The target is a rhodanese domain-containing protein from Rhodocyclales.

Target sequence: MSKSSHDLVVEAKNLIQEVSLEGARQLIQDGAVVLDVREPEEFSAGHVPGAMNIPRGLLEFKLASVPELNDPNRPILVYCKTSGRAALATAVMQVMGVSSAVSLTGGFDAWVGGGLPVDQPAAIDFE

Starting nanobody, numbered sequentially along the chain: QVQLVESGGGLVQAGGSLRLSCTASGRTLSNYWMAWFRQAPGKERDRVSAINPNGNLTWYHDSVKGRFTISRDNAKNTVYLQMNSLKPEDTAVYYCAAIKEYVGNNEDLYDYWGQGTQVTVSS

The predicted pose of the binder on its target:
Amino acid sequence: MSKSSHDLVVEAKNLIQEVSLEGARQLIQDGAVVLDVREPEEFSAGHVPGAMNIPRGLLEFKLASVPELNDPNRPILVYCKTSGRAALATAVMQVMGVSSAVSLTGGFDAWVGGGLPVDQPAAIDFE
Amino acid sequence: QVQLVESGGGLVQAGGSLRLSCTASGRTLSNYWMAWFRQAPGKERDRVSAINPNGNLTWYHDSVKGRFTISRDNAKNTVYLQMNSLKPEDTAVYYCAAIKEYVGNNEDLYDYWGQGTQVTVSS
């Protein structure tokens, strides 16, 4: 009996800490690192202010080389578009020894739907 | 009727150690964020440390980082604060508190509070 992607996300959600939009705002106020695990094109179209971007598919390979993600005293707020990629990312981060990560319920869609600020990279000037 | 009971406070010389305990009764708090607050004389109550339900995420106020360690034992319905290298400025009443969602330093939102335990650090 094989597992679907949905089954994997449900299993991950049972193992991780999720936070609501308001909990996420409080974690950021408390100095959390904000990690966007969406694809670069999604990030460039708009992201949570101050977020860093490491796409879900590269996370396991880059995690050890990012000092901000290896501070045991800083929470890490992980988000994607909705919840699936962030739940999987958060679960694997715990397995890899980064236990301070939590996942944002509802992801970037909830952030935007709540009317919260959105940043994007500066436009490139063409000549 | 949920009760949080702190213990382990007392008088200690500067540089000493104390371990506070907070045991809950009336409800299992394994799904709760737990926090320690402290209130020094004439000061506002302020959050010292917090720990998530499964115990793998912690937060510390800058004034106690490296000296204090929060932990929990959900089987005993108990949260701990190990306080090392104590300073006179750590003198305060220490309270434990519980909340089901992360609310940071918003003390008015915590569901349950202990009565507090006095910690006095002499120079």

None of these binders was made or assayed, so every structure and binding effect is a prediction.

## Step 1: P53D and G104S

What happens with P53D in the binder's CDR2 loop and G104S in its CDR3? Pro53 only grazes target Gln17, and Gly104 brushes target Gln26 and Asp30.

Result: Predicted affinity falls, and the starting design remains the parent sequence. The variant cannot be placed reliably on the target. Replacing proline and glycine may alter the shapes of the loops.

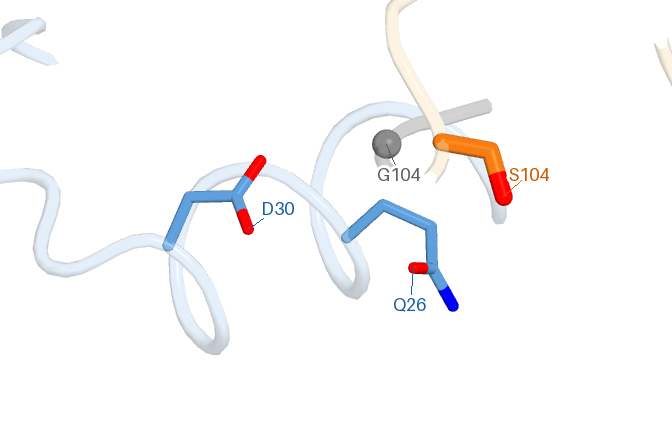
G104S overlaid on the parent pose, with the old residue gray, the new one orange, and target Gln26 and Asp30 blue. Dashes in these pictures mark polar contacts in a single prediction; the text follows the consensus of the predictions, so the two can differ.

## Step 2: Y102K

The binder's Tyr102, in CDR3, lies against Gln26, Leu27 and Asp30 of a target helix and hydrogen-bonds to that aspartate. What does Y102K do?

Result: Computed binding goes down, and the bound position becomes uncertain. Lysine could in principle pair with target Asp30, but its flexible chain probably cannot replace the ring's broad contact.

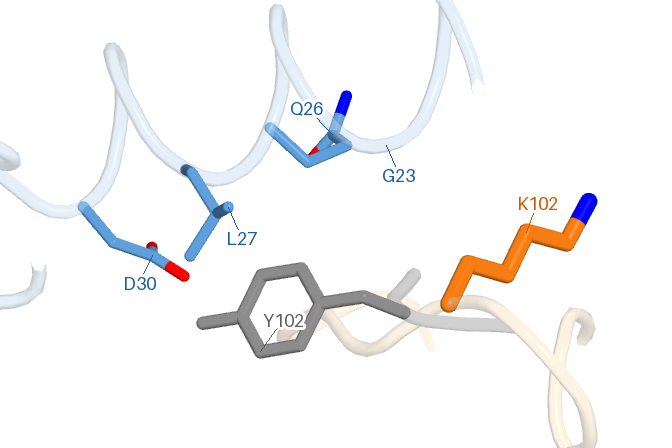
Y102K on the parent pose, beside target Gly23, Gln26, Leu27 and Asp30.

## Step 3: N56G and E107L

How does the binder fare with N56G and E107L? Asn56 in CDR2 rests against target Ser99 and hydrogen-bonds to its backbone, while Glu107 in CDR3 has no lasting target contact.

Result: Predicted affinity rises sharply, and this becomes the parent sequence. Gly56 bonds to target Ser99 through its own backbone, binder Pro53 settles against target Gln17, and Leu107 stays off the interface. Glycine may let CDR2 fit more closely, though the two changes are not tested apart.

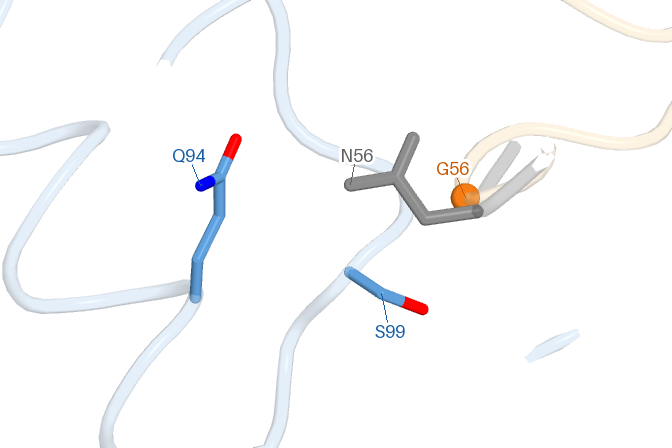
N56G with target Gln94 and Ser99.

## Step 4: Y102D and V103T

The binder's Tyr102 now also touches target Gly23, and its neighbor Val103 skims target Gln26. What follows from Y102D with V103T?

Result: The variant is a much poorer predicted binder, with no dependable pose. Aspartate removes the ring and may be repelled by target Asp30. The threonine's share is unknown.

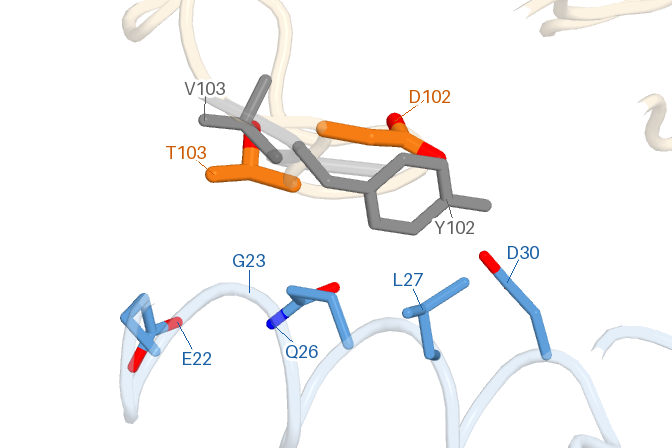
Y102D and V103T on the parent pose, near target Glu22, Gly23, Gln26, Leu27 and Asp30.

## Step 5: T58M and Y102D

What if Y102D, which replaces the tyrosine facing the target helix, comes with T58M instead? The binder's Thr58, in CDR2, has no stable partner on the target.

Result: Computed binding again drops steeply, and no clear complex emerges. The change shared with step 4, Y102D, is the likeliest cause.

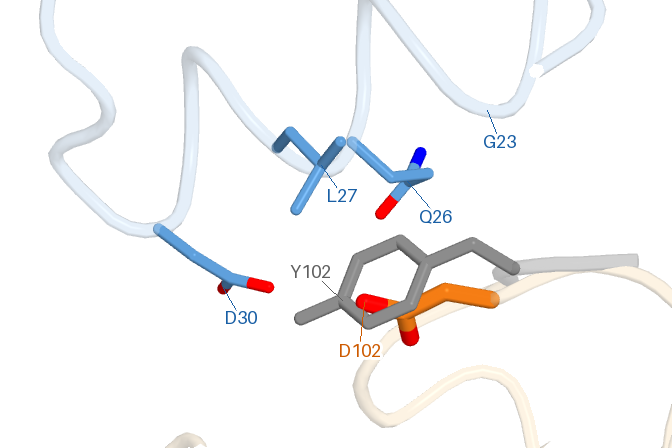
Y102D on the parent pose, with target Gly23, Gln26, Leu27 and Asp30.

## Step 6: T58D and Y102W

How do T58D and Y102W compare with the parent sequence? One adds charge at a binder position without steady contact, and the other enlarges the ring that meets the target helix.

Result: The pair is predicted to diminish binding greatly, leaving the pose unresolved. Tryptophan's different shape and lack of a hydroxyl for target Asp30 may be responsible, though binder Asp58 could contribute.

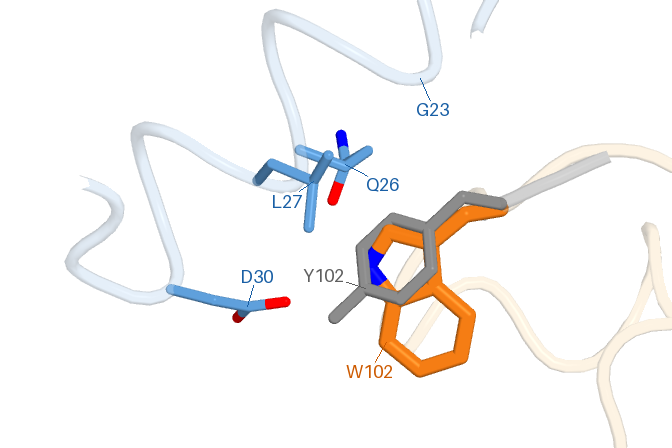
Y102W on the parent pose, facing target Gly23, Gln26, Leu27 and Asp30.

## Step 7: E101D and L109K

In the binder's CDR3, Glu101 hydrogen-bonds to target Ser20, and Leu109 makes no consistent contact. What comes of E101D and L109K?

Result: Computed binding goes up, and both changes enter the parent sequence. Asp101 keeps the bond, Lys109 has no steady partner in this model, and binder Trp33 in CDR1 gains contact with target Val102. The shorter acid may draw the surfaces together, but the lysine could also matter.

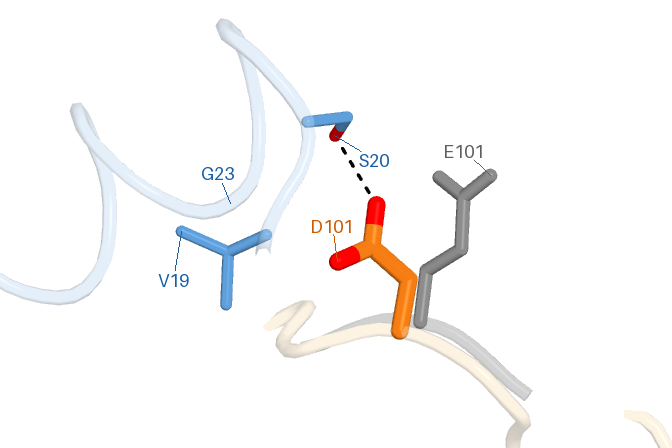
E101D with target Val19, Ser20 and Gly23.

## Step 8: Y102V and V103K

What is the effect of Y102V with V103K? Here the binder's Tyr102 contacts target Gln26, Leu27 and Asp30, while its Val103 just reaches that glutamine.

Result: Predicted affinity falls a long way, and the binder has no convincing placement. Valine is probably too short to cover the helix, and its side chain cannot hydrogen-bond. The lysine's effect cannot be separated out.

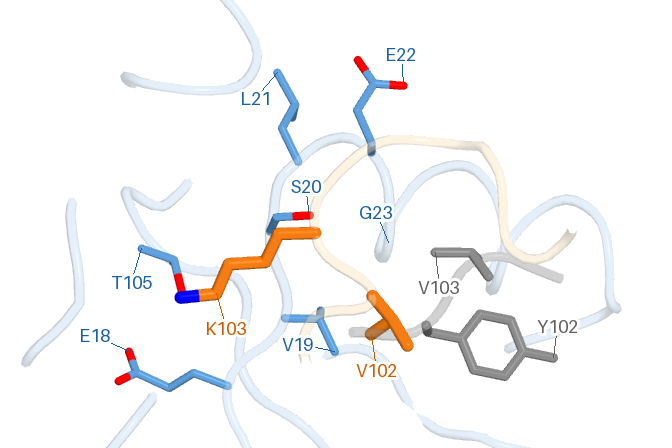
Y102V and V103K on the parent pose, with target residues including Ser20, Glu22 and Gly23.

## Step 9: P53L and G56N

The binder's Pro53 sits against target Gln17, and its Gly56 backbone bonds to target Ser99. What happens when P53L is combined with the reversal G56N?

Result: This is a poorer predicted binder. Leu53 still meets target Gln17 and Asn56 resumes its original contacts, but binder Trp33 loses target Val102. Together with step 3, this suggests that glycine suits position 56, although the leucine may also disturb the fit.

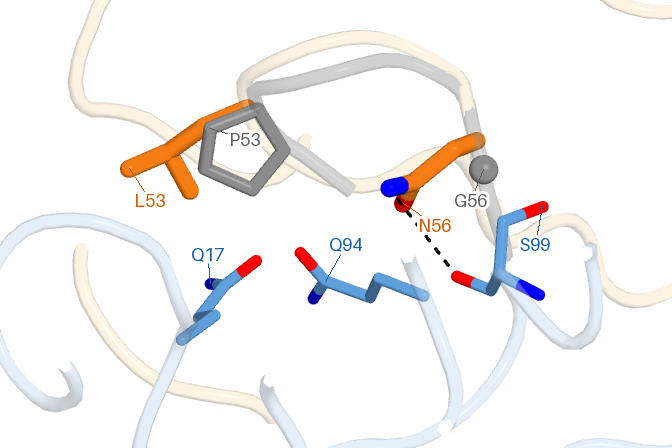
G56N and P53L with target Gln17, Gln94 and Ser99.

## Step 10: W59N and V103N

What do two asparagines, W59N and V103N, do to the binder? Trp59 in CDR2 presses against target Asp30, and Val103 lightly touches target Gln26.

Result: Computed binding goes down sharply. Asn103 gains a hydrogen bond to target Glu22, but Asn59 hardly reaches target Asp30, and binder Trp33 parts from target Val102. One new polar bond apparently does not repay the lost aromatic packing.

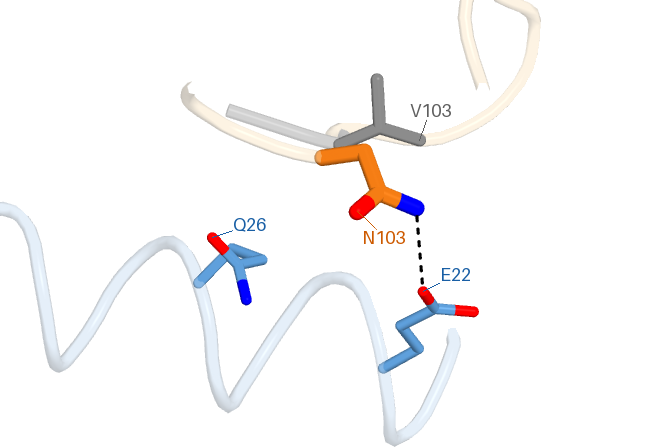
V103N with target Glu22 and Gln26.

## Step 11: D101S and G104D

The binder's Asp101 bonds to target Ser20, and its Gly104 grazes target Gln26 and Asp30. What if D101S and G104D move the negative charge along CDR3?

Result: Predicted affinity falls steeply, with no trustworthy pose to inspect. Serine may not reproduce the bond, and an acid at binder position 104 could crowd the helix or repel target Asp30.

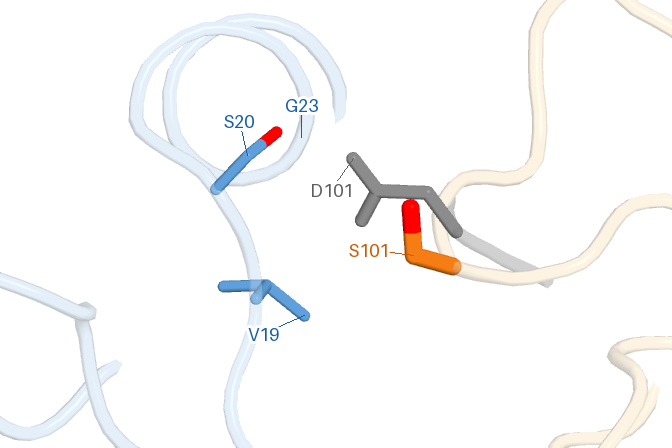
D101S on the parent pose, near target Val19, Ser20 and Gly23.

## Step 12: I99T

Ile99, in the binder's CDR3, has no persistent contact with the target. How does the smaller, more polar side chain of I99T fare?

Result: The change is predicted to boost binding and joins the parent sequence. Thr99 makes no steady contact either, so the contacts do not explain the gain.

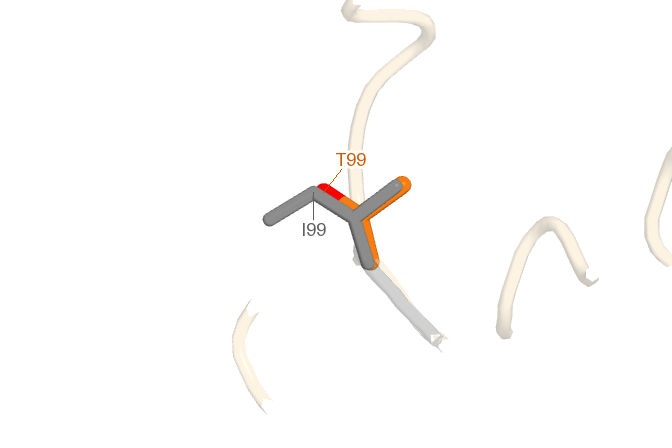
I99T, with no target residue near enough to be drawn.

## Step 13: N52D and N54K

What do N52D and N54K bring to the binder's CDR2? Asn52 has only glancing contact with target Gln17 and Val102, as Asn54 does with target Gln94.

Result: Computed binding is essentially unchanged, and the parent sequence stays. Asp52 keeps the same faint contacts, while Lys54 lies against target Leu15 and Ile16. That added packing may be worth little, or may be offset by the aspartate.

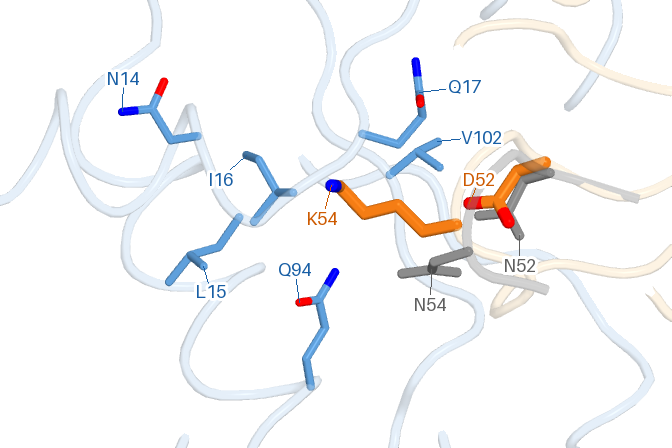
N54K and N52D with target residues including Leu15, Ile16, Gln17, Gln94 and Val102.

## Step 14: N52S and V103P

The binder's Asn52 brushes target Gln17 and Val102, and its Val103 skims target Gln26. What happens with N52S and V103P?

Result: The variant is a better predicted binder and becomes the parent sequence. Both new residues touch the target only lightly, but binder Asn54 now meets target Gln17, and binder Tyr102 regains target Gly23. A smaller side chain in CDR2, a stiffer CDR3, or both may help seat these neighbors.

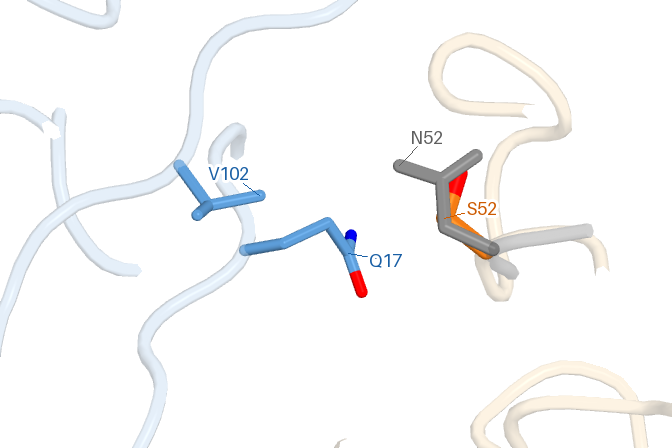
N52S with target Gln17 and Val102.

## Step 15: N54G and Y102H

How does the binder respond to N54G and Y102H? Asn54 rests on target Gln17, and Tyr102 spans target Gly23, Gln26, Leu27 and Asp30.

Result: The changes are predicted to diminish binding severely, and the pose is doubtful. Histidine is aromatic and polar, but may be too short to bond to target Asp30 as tyrosine does. Losing the asparagine could add to the cost.

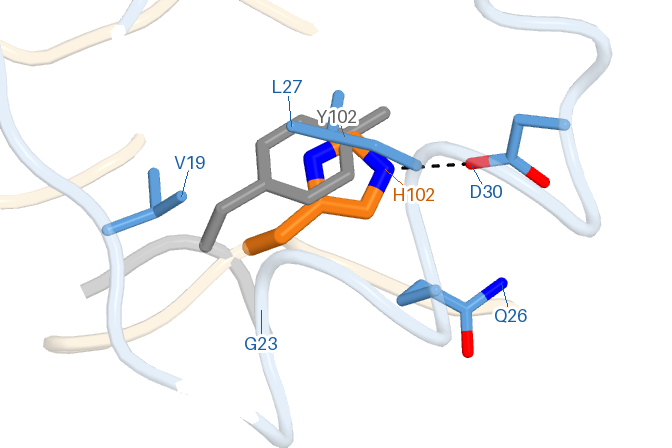
Y102H with target Val19, Gly23, Gln26, Leu27 and Asp30.

## Step 16: P53D and Y102D

With the binder's Pro53 against target Gln17 and its Tyr102 along the target helix, what do P53D and Y102D do?

Result: This is a far poorer predicted binder, without a reliable pose. Both changes put a charge where a ring provided packing, and either could account for the loss.

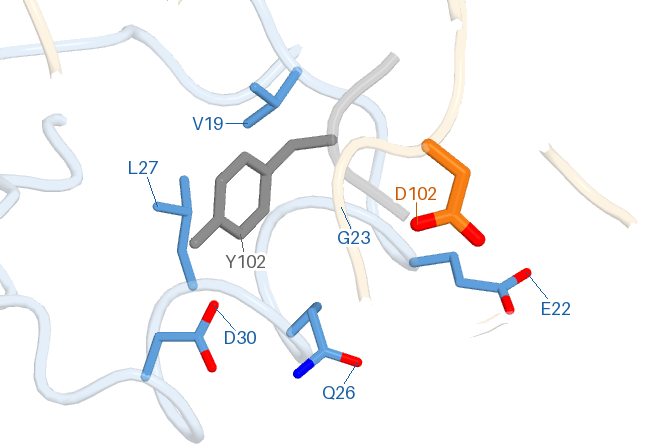
Y102D on the parent pose, with target residues including Gly23, Gln26, Leu27 and Asp30.

## What does this target want from a binder?

The best design comes from step 14 and is a far better predicted binder than the start, with a confidently modelled interface. It carries N52S, N56G, I99T, E101D, V103P, E107L and L109K.

Final sequence: QVQLVESGGGLVQAGGSLRLSCTASGRTLSNYWMAWFRQAPGKERDRVSAISPNGGLTWYHDSVKGRFTISRDNAKNTVYLQMNSLKPEDTAVYYCAATKDYPGNNLDKYDYWGQGTQVTVSS

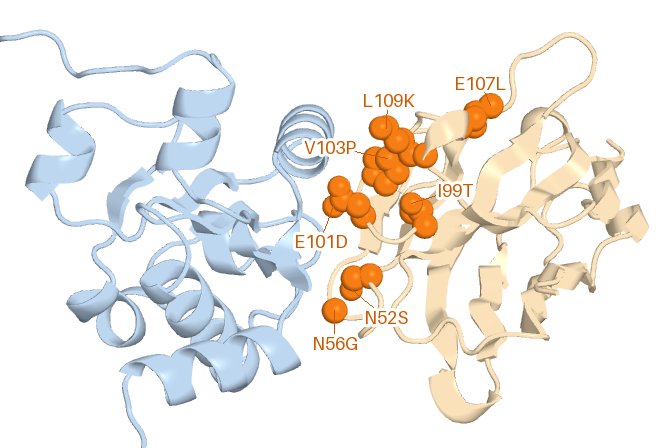
The whole final complex, with the target pale blue, the binder pale orange and the side chains that differ from the start as orange spheres.

The predictions most clearly favor tyrosine at binder position 102, where its ring covers the target helix and it hydrogen-bonds to target Asp30. Every variant replacing it fares worse, although only lysine is tried alone. Target Asp30 also packs against binder Trp59 and forms a salt bridge with the binder's framework Arg47, which is never varied.

On the neighboring strands and loops, the models favor close packing. Binder Trp33, Pro53 and Asn54 gather around target Gln17, with the tryptophan also reaching target Val102. Binder Leu57 rests on target Pro75 and Ser100, and a glycine at binder position 56 offers its backbone to target Ser99.

In CDR3, the favored design has a short acid, Asp101, bonded to target Ser20, and a positive Lys109, which forms a salt bridge with target Glu22 in the final model. Threonine is preferred to isoleucine at binder position 99, despite having no steady contact.

The predictions argue against giving up the binder's aromatic residues at 59 and 102, or placing aspartate at 53, 102 or 104, though most of that evidence comes from paired changes.